Biochemist: An aspartate on a short helix of the target sits at the centre of this site. The target is protein N-terminal glutamine amidohydrolase from Aphidomorpha, and the binder is an antibody Fv, numbered sequentially along each chain.

Target sequence: MSSESEQSSSLVIPQKSDCMYTACFCEENIWQLAKLILDLNKSTPNMKCYVIFVSNYNKCVHLWNQNSSHNEGLVFWDYHVFLIVQHLDNTLVFDMDTRLPFPVPFAQYAKEAIREEFKESHSKRYFKVVDADVFVAQFSSDRNHMIEEGGWMSPPPPYPPILNEDKVHNLDNFISMDPSNEFGPVLNLEEFKARFS

Starting Fv: VH: QVQLVQSGAEVKKPGASVKVSCKAFGQTSDKFNTHWVRQAPGQGLEWVGWISFYNGLARYAQKFQGRVTMTRDTSISTAYMELSRLRSDDTAVYYCARREWYTVVIVESWGQGTMVTVSS VL: DIQMTQSPSSVSASVGDRVTIACQASQYISNQLNWYQQRPGKAPQLLIYAASSLQSGVPSRFSGSGSGTDFTLTINSLQPEDFATYYCQQTYSQPRTFGGGTKLEIK

The two are predicted to dock like this:
Amino acid sequence: MSSESEQSSSLVIPQKSDCMYTACFCEENIWQLAKLILDLNKSTPNMKCYVIFVSNYNKCVHLWNQNSSHNEGLVFWDYHVFLIVQHLDNTLVFDMDTRLPFPVPFAQYAKEAIREEFKESHSKRYFKVVDADVFVAQFSSDRNHMIEEGGWMSPPPPYPPILNEDKVHNLDNFISMDPSNEFGPVLNLEEFKARFS
Amino acid sequence: QVQLVQSGAEVKKPGASVKVSCKAFGQTSDKFNTHWVRQAPGQGLEWVGWISFYNGLARYAQKFQGRVTMTRDTSISTAYMELSRLRSDDTAVYYCARREWYTVVIVESWGQGTMVTVSS
Amino acid sequence: DIQMTQSPSSVSASVGDRVTIACQASQYISNQLNWYQQRPGKAPQLLIYAASSLQSGVPSRFSGSGSGTDFTLTINSLQPEDFATYYCQQTYSQPRTFGGGTKLEIK
């Protein structure tokens, strides 16, 4: 494939193993990925990129096929962050912590990682849809939420904290599922599936 | 086809540093990471880390963190790996390798290797 | 770190034989596995990526299979140039760990 027009219209995606990754810093992993994908695809027509925060009031959301020792890869997150890229008729999910392909079609991710709600109302999951360029430009973290009694809960990324000039630590504003619409709409599971199916 | 040519063999004493270069010929893109892999005599392959040729960010295997630094010079299509505080168990052939991101056809290139010998 | 276990560590075979080399990951790695061939004194060469996709220029007698944790490289009808050491490598997470290698020797 050597056509300039074919290459310029194709989605440019880094290999997962070539992406910045730090365990337990899912929002920063996706910040780095989103920034890279947006920059690589500045000239790609009809591409839309969204950062998805999944959480709930109780800060306990389940996903399957995550990278864990649990059978079926079940993990309970206080929040989790992944990326959706829509290009032409394809909706692709980039989850740095999933066992599923990178990227994976949305239909497969919804079926195999998200699955159904549990019956209890307090376990329902909500999905905030943030334009990726908004997340890259607005997100700031001082990482203090990862510091406990004299140490890091998990080793921090090897790069300096992400700090946008006019923002102090605002991770909680992205995680919040209150229907304030700050940074983007908050969807329940049915609405989320309808939006990206 | 990109060809990767590495700098020549090095003999170093314990405690010294070594800087290995990896120059690309025929390079037409900057959308890749350059990976560094080493192989001790008679042993298998060990990943050291990568540097993005696109933006200069780097990631290292934990065992090398604090001792390795990877850089690149885009003007001469060259990646570098510097390993400090050398010990005898750093004796190995060091390889660079890369492949570009935006193609569906995988073309992976390896340098010829650089022997680094650490001895008293 | 993900440990990659290759077996056997060596195998003797004749030209024309079929050889199978196994690689097992200590945890799930999807299909993110490469196979490399290394001849003595030479850099490794990519044979197979994404578990089963042949690198350009690799003869069709090479094939890969598997997903999850168990992977296999198969060489049908061995040729003289196939006697080398073979390595698997997972590319799922960092560090990108290699298996211990399988030396394929002429019988």
């Amino acid at each position: 494939m050597s056509s300039e027009s074919e290459q310029s219209s194709s989605l440019v995606i880094p290999q997962k193993s070539d992406c910045m990754y730090t365990a337990c810093f899912c929002e920063e992993n996706i910040w780095q990925l989103a920034k890279l994908i947006l920059d690589l695809n500045k000239s790609t027509p009809n591409m839309k990129c969204y950062v998805i925060f999944v959480s709930n009031y109780n800060k306990c959301v389940h996903l399957w096929n995550q990278n864990s020792s649990h059978n079926e890869g079940l993990v309970f997150w206080d929040y989790h962050v992944f990326l959706i890229v829509q290009h032409l008729d394809n909706t692709l999910v980039f989850d740095m912590d999933t066992r599923l392909p990178f990227p994976v079609p949305f239909a497969q991710y919804a079926k195999e990682a998200i699955r159904e709600e549990f019956k209890e109302s307090h376990s329902k999951r909500y999905f905030k849809v943030v334009d990726a360029d908004v997340f890259v430009a607005q997100f700031s973290s001082d990482r203090n939420h990862m510091i406990e009694e004299g140490g890091w809960m998990s080793p921090p990324p090897p790069y300096p904290p992400i700090l946008n000039e006019d923002k102090v630590h605002n991770l909680d504003n992205f995680i919040s599922m209150d229907p304030s619409n700050e940074f983007g709409p908050v969807l329940n599971l049915e609405e989320f599936k309808a939006r990206f199916s | 086809q990109v060809q990767l040519v590495q700098s020549g063999a090095e003999v170093k004493k314990p405690g010294a540093s070594v800087k290995v270069s990896c120059k690309a010929f025929g390079q037409t893109s900057d959308k890749f990471n350059t990976h560094w892999v080493r192989q001790a005599p008679g042993q298998g392959l060990e990943w050291v880390g990568w540097i993005s040729f696109y933006n200069g960010l780097a990631r290292y295997a934990q065992k090398f963190q604090g001792r390795v630094t990877m850089t690149r010079d885009t003007s001469i299509s060259t990646a570098y790996m510097e390993l400090s505080r050398l010990r005898s168990d750093d004796t190995a052939v060091y390889y660079c390798a890369r492949r570009e991101w935006y193609t569906v056809v995988i073309v992976e290139s390896w340098g010829q290797g650089t022997m680094v010998t650490v001895s008293s | 770190d993900i440990q990659m276990t290759q077996s056997p560590s060596s195998v003797s075979a004749s030209v024309g034989d079929r050889v199978t080399i196994a690689c097992q990951a200590s945890q799930y790695i999807s299909n993110q596995l490469n196979w490399y061939q290394q001849r003595p004194g030479k850099a490794p060469q990519l044979l197979i990526y994404a578990a089963s996709s042949l690198q350009s220029g690799v003869p069709s007698r090479f094939s890969g299979s598997g997903s999850g944790t168990d992977f296999t490289l198969t060489i049908n009808s061995l040729q003289p140039e196939d006697f080398a050491t073979y390595y698997c490598q997972q590319t799922y997470s960092q560090p990108r760990t290699f298996g211990g290698g399988t030396k394929l020797e002429i019988k």

What surrounds that aspartate?

Structural biologist: Every structure and binding effect here is computed, not measured. The aspartate, target D18, hydrogen-bonds with VH H35 and VH W101, forms a salt bridge with VL R96, and lies against VH N33 and VH W50. Nearby, VH Y54 rests on a target helix bearing L36, D39 and L40.

Biochemist: What does VH L57Q do in CDR-H2?

Structural biologist: Predicted affinity rises. The leucine only grazes target Q32, whereas the glutamine hydrogen-bonds to it and packs against target M20. An amide probably suits this spot because it offers a polar partner while keeping some carbon chain for packing. This candidate becomes the baseline.

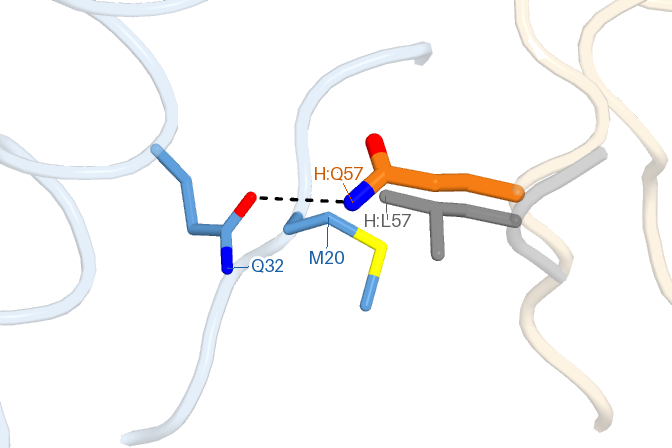
VH L57Q is shown with the old side chain in gray, the new one in orange, and target M20 and Q32 in blue. The close-ups each come from a single predicted structure, whose polar contacts are dashed; the text follows the consensus of the predictions, so the two can differ.

Biochemist: How about VH I106H in CDR-H3 together with VL S30F in CDR-L1?

Structural biologist: The pair ranks far worse, so the baseline stays. Beforehand, VH I106 brushes target Q15 and VL S30 brushes target R99. The candidate has no reliable modelled placement, and I cannot tell which substitution is responsible.

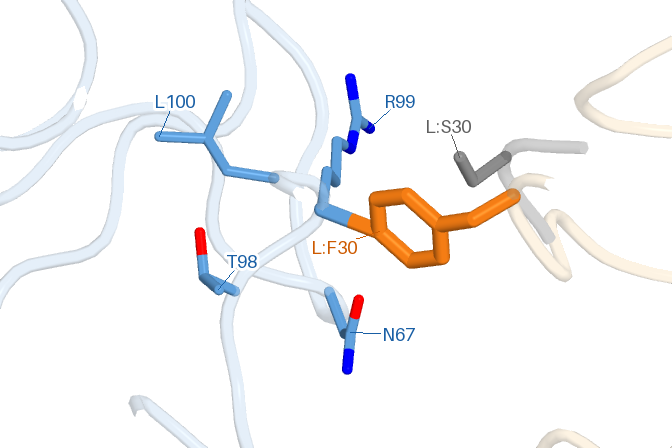
VL S30F is shown near target N67, T98, R99 and L100.

Biochemist: And VH N33D, in CDR-H1?

Structural biologist: Predicted affinity falls sharply, and the asparagine stays. It lies against target D18 and hydrogen-bonds to its backbone. The new contacts are uncertain, but aspartate lacks the amide's hydrogen-bond donor and would put a negative charge beside another, a plausible cause.

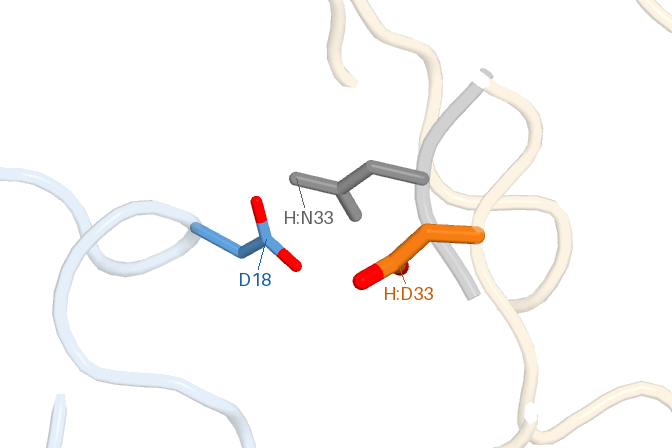
VH N33D is shown beside target D18.

Biochemist: What happens with VH N55Q in CDR-H2?

Structural biologist: It is predicted to bind worse and is dropped. The asparagine hardly reaches target L36, while the longer glutamine packs against it. That added contact does not explain the decline.

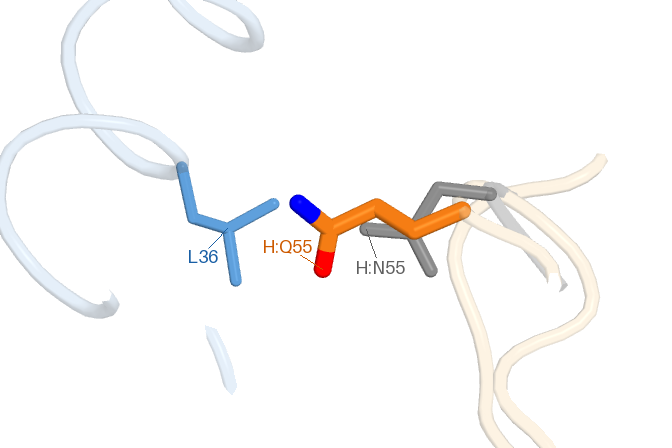
VH N55Q is shown with target L36.

Biochemist: Suppose that loop takes both VH N55A and VH R59N?

Structural biologist: Predicted affinity is much lower, and neither is kept. In the baseline, VH N55 skims target L36, while VH R59 hydrogen-bonds to the backbone of target Y21 and leans on target P158. The candidate cannot be placed with confidence. Losing the arginine's reach may matter, but neither substitution is tested alone.

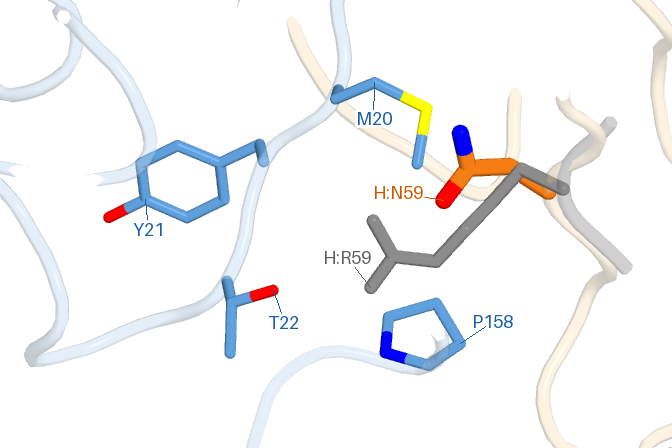
VH R59N is shown with target M20, Y21, T22 and P158.

Biochemist: How does VH V105E fare in CDR-H3?

Structural biologist: It ranks better and joins VH L57Q in the baseline. Neither valine nor glutamate makes a lasting contact with the target, so the contacts give no reason. An effect on loop shape or overall charge is only a guess.

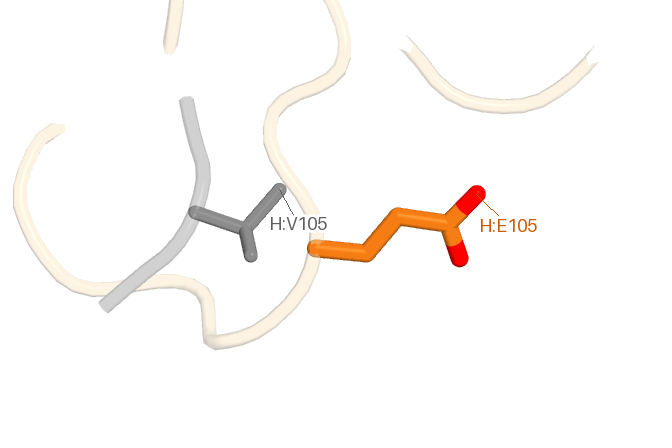
VH V105E is shown with no target residue close enough to draw.

Biochemist: What about VH W101F in the same loop?

Structural biologist: That is predicted to be severely damaging, so tryptophan remains. It packs against target P14, Q15, D18, L36 and L40, and hydrogen-bonds to D18. No dependable pose emerges with phenylalanine, whose smaller ring presumably covers less of this surface and has no NH to offer the aspartate.

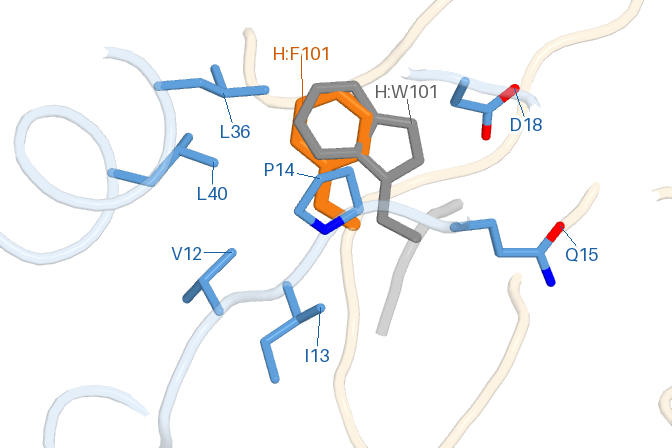
VH W101F is shown among target residues including P14, Q15, D18, L36 and L40.

Biochemist: And VH K31V in CDR-H1?

Structural biologist: This candidate is predicted to bind far worse and is set aside. The lysine lies across target V12 and L40, probably using its long carbon chain as a hydrophobic surface. A short, branched valine may not span them, though its placement is unresolved.

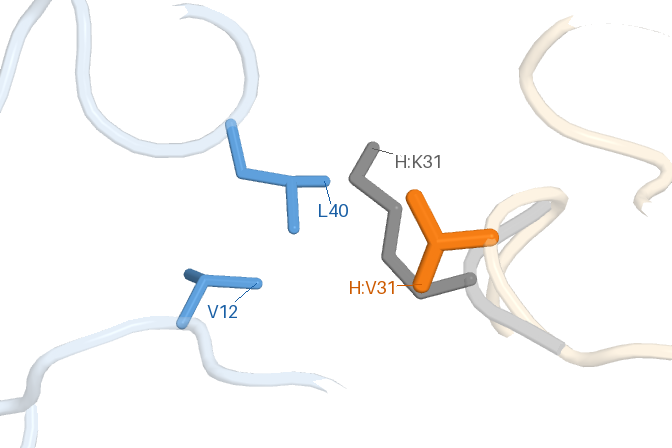
VH K31V is laid onto the earlier design's pose beside target V12 and L40.

Biochemist: What does VH H35D do, also in CDR-H1?

Structural biologist: Predicted affinity falls steeply, and the baseline keeps histidine, which hydrogen-bonds to target D18. The candidate's pose is uncertain. As with VH N33D, the likely trouble is replacing a partner of that aspartate with a like charge.

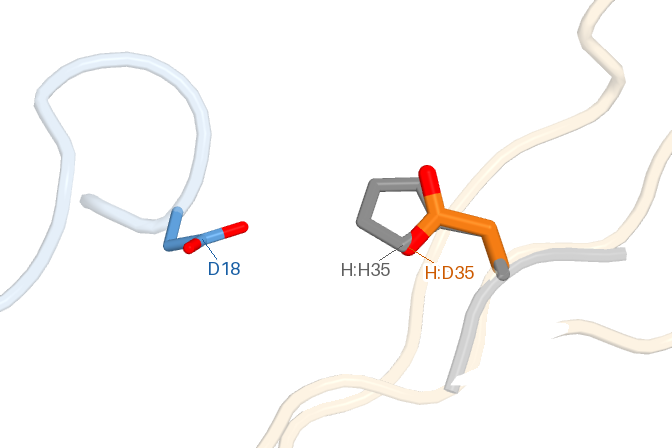
VH H35D is shown next to target D18.

Biochemist: Back in CDR-H3, how about VH Y102V?

Structural biologist: Predicted affinity is higher, and valine is carried forward. Both side chains pack against target V12, so that contact needs no aromatic ring. Elsewhere, VH N33 gains a hydrogen bond to the side chain of target D18. Perhaps the smaller residue lets the loops settle more closely around it.

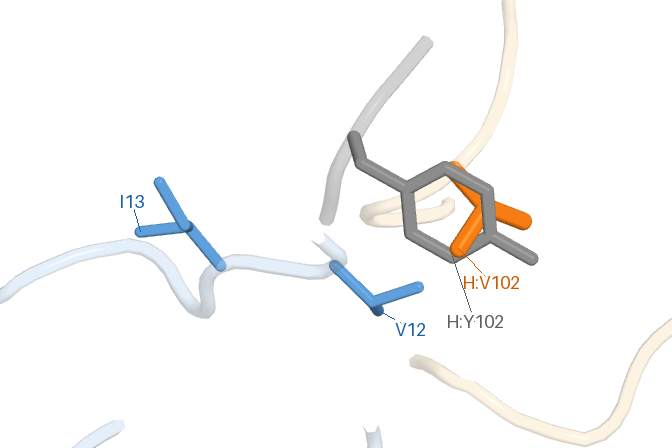
VH Y102V is shown with target V12 and I13.

Biochemist: What comes of VL Y92D with VL Q94N in CDR-L3?

Structural biologist: Together they are predicted to be advantageous, and both enter the baseline. VL Y92 packs against target K16 and N67, hydrogen-bonding to K16 and the backbone of target T98. The aspartate gives up N67 and T98 but stays against K16 and forms a salt bridge with it. At VL 94, glutamine hydrogen-bonds to the backbone of target C19, while the shorter asparagine bonds to the backbone of target S17 and rests on that residue. Charge pairing, a snugger amide or both could account for the gain.

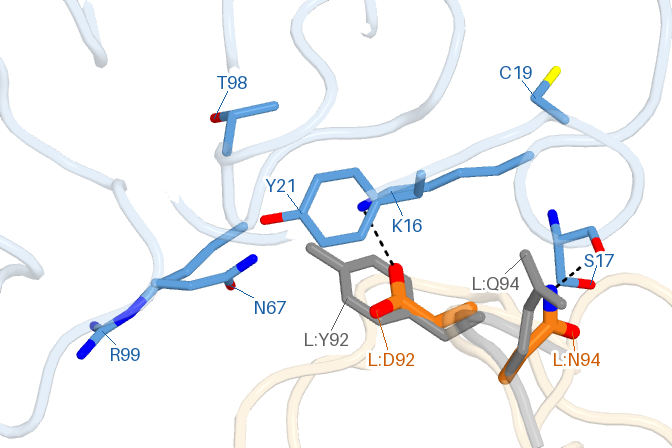
VL Y92D and VL Q94N are shown with target residues including K16, S17, C19, N67 and T98.

Biochemist: What about VH K31L in CDR-H1?

Structural biologist: It ranks worse, so lysine stays. Leucine keeps the contact with target L40 but loses target V12. With the valine result, this suggests that reach matters more here than hydrophobicity alone, although both substitutions also remove a positive charge.

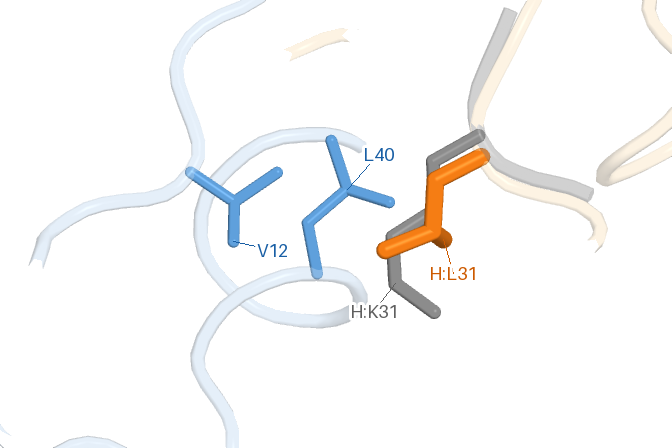
VH K31L is shown with target V12 and L40.

Biochemist: And VL S30D in CDR-L1?

Structural biologist: Predicted affinity is far lower, and serine is retained. It makes only glancing contact with target R99, L100 and P101, and the candidate yields no trustworthy pose. Those contacts do not explain so large a loss, especially with an arginine nearby. Space may be tight, which would fit the candidate containing VL S30F, though that carries another substitution too.

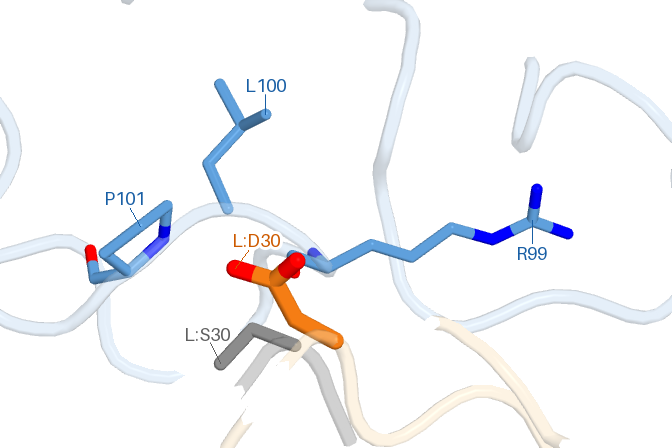
VL S30D is laid onto the earlier design's pose near target R99, L100 and P101.

Biochemist: How does VH W101F in CDR-H3 fare on the present baseline?

Structural biologist: It is predicted to bind worse, by a smaller margin than on the earlier baseline, and is not kept. Phenylalanine still meets target P14, D18 and L40, but loses tryptophan's packing with I13 and L36 and its hydrogen bond to D18. Elsewhere, VH K31 gains a hydrogen bond to the backbone of target L40, VH T103 picks up target L11 and I13, and VL N94 stops packing against target S17. The new contacts apparently do not make up for the indole.

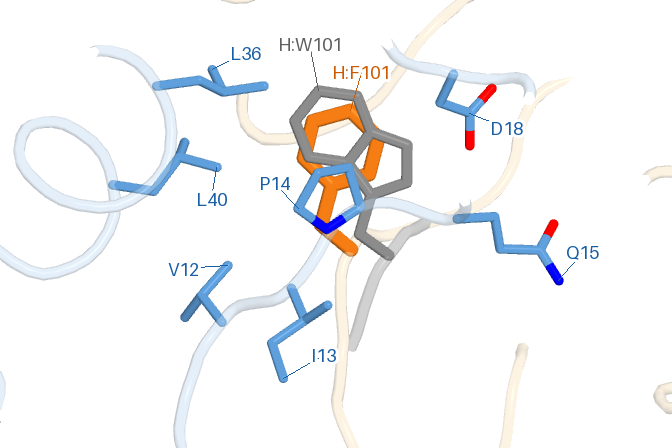
VH W101F is shown with target residues including I13, P14, D18, L36 and L40.

Biochemist: Which candidate ranks best overall?

Structural biologist: The one carrying VH L57Q, VH Y102V, VH V105E, VL Y92D and VL Q94N. Its predicted affinity is far higher than that of the starting Fv, and its interface is modelled with confidence.

Its sequence is: VH: QVQLVQSGAEVKKPGASVKVSCKAFGQTSDKFNTHWVRQAPGQGLEWVGWISFYNGQARYAQKFQGRVTMTRDTSISTAYMELSRLRSDDTAVYYCARREWVTVEIVESWGQGTMVTVSS VL: DIQMTQSPSSVSASVGDRVTIACQASQYISNQLNWYQQRPGKAPQLLIYAASSLQSGVPSRFSGSGSGTDFTLTINSLQPEDFATYYCQQTDSNPRTFGGGTKLEIK

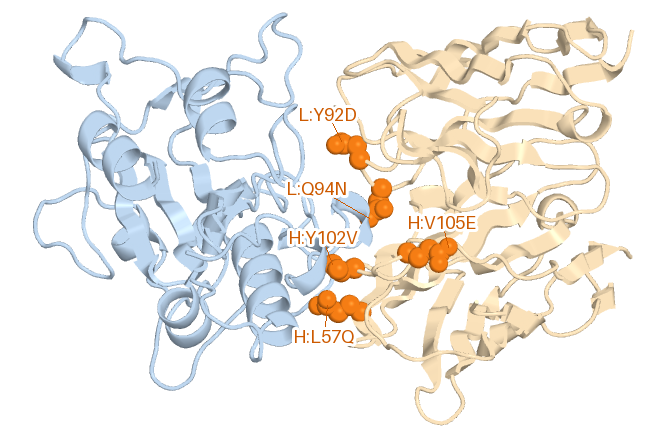
The whole final complex is shown with the target in pale blue, the binder in pale orange, and side chains that differ from the start as orange spheres.

Biochemist: So what does this target want from a binder?

Structural biologist: The predictions favor hydrogen-bond donors and a positive charge around target D18, supplied by VH N33, VH H35, VH W101 and VL R96. Tryptophan at VH 101 also spans the neighbouring hydrophobic surface, while the aromatics VH W50 and VH Y54 add packing, though no candidate varies them. Long side chains appear to suit the edges, with VH K31 across target V12 and L40, and VH R59 reaching target Y21 and P158.

They also favor glutamine at VH 57 facing target Q32, a compact valine at VH 102, glutamate at VH 105 for unclear reasons, and VL D92 with VL N94 beside target K16 and S17. They disfavor aspartate at VH 33, VH 35 or VL 30, glutamine at VH 55, shorter hydrophobic residues at VH 31, and a smaller ring at VH 101.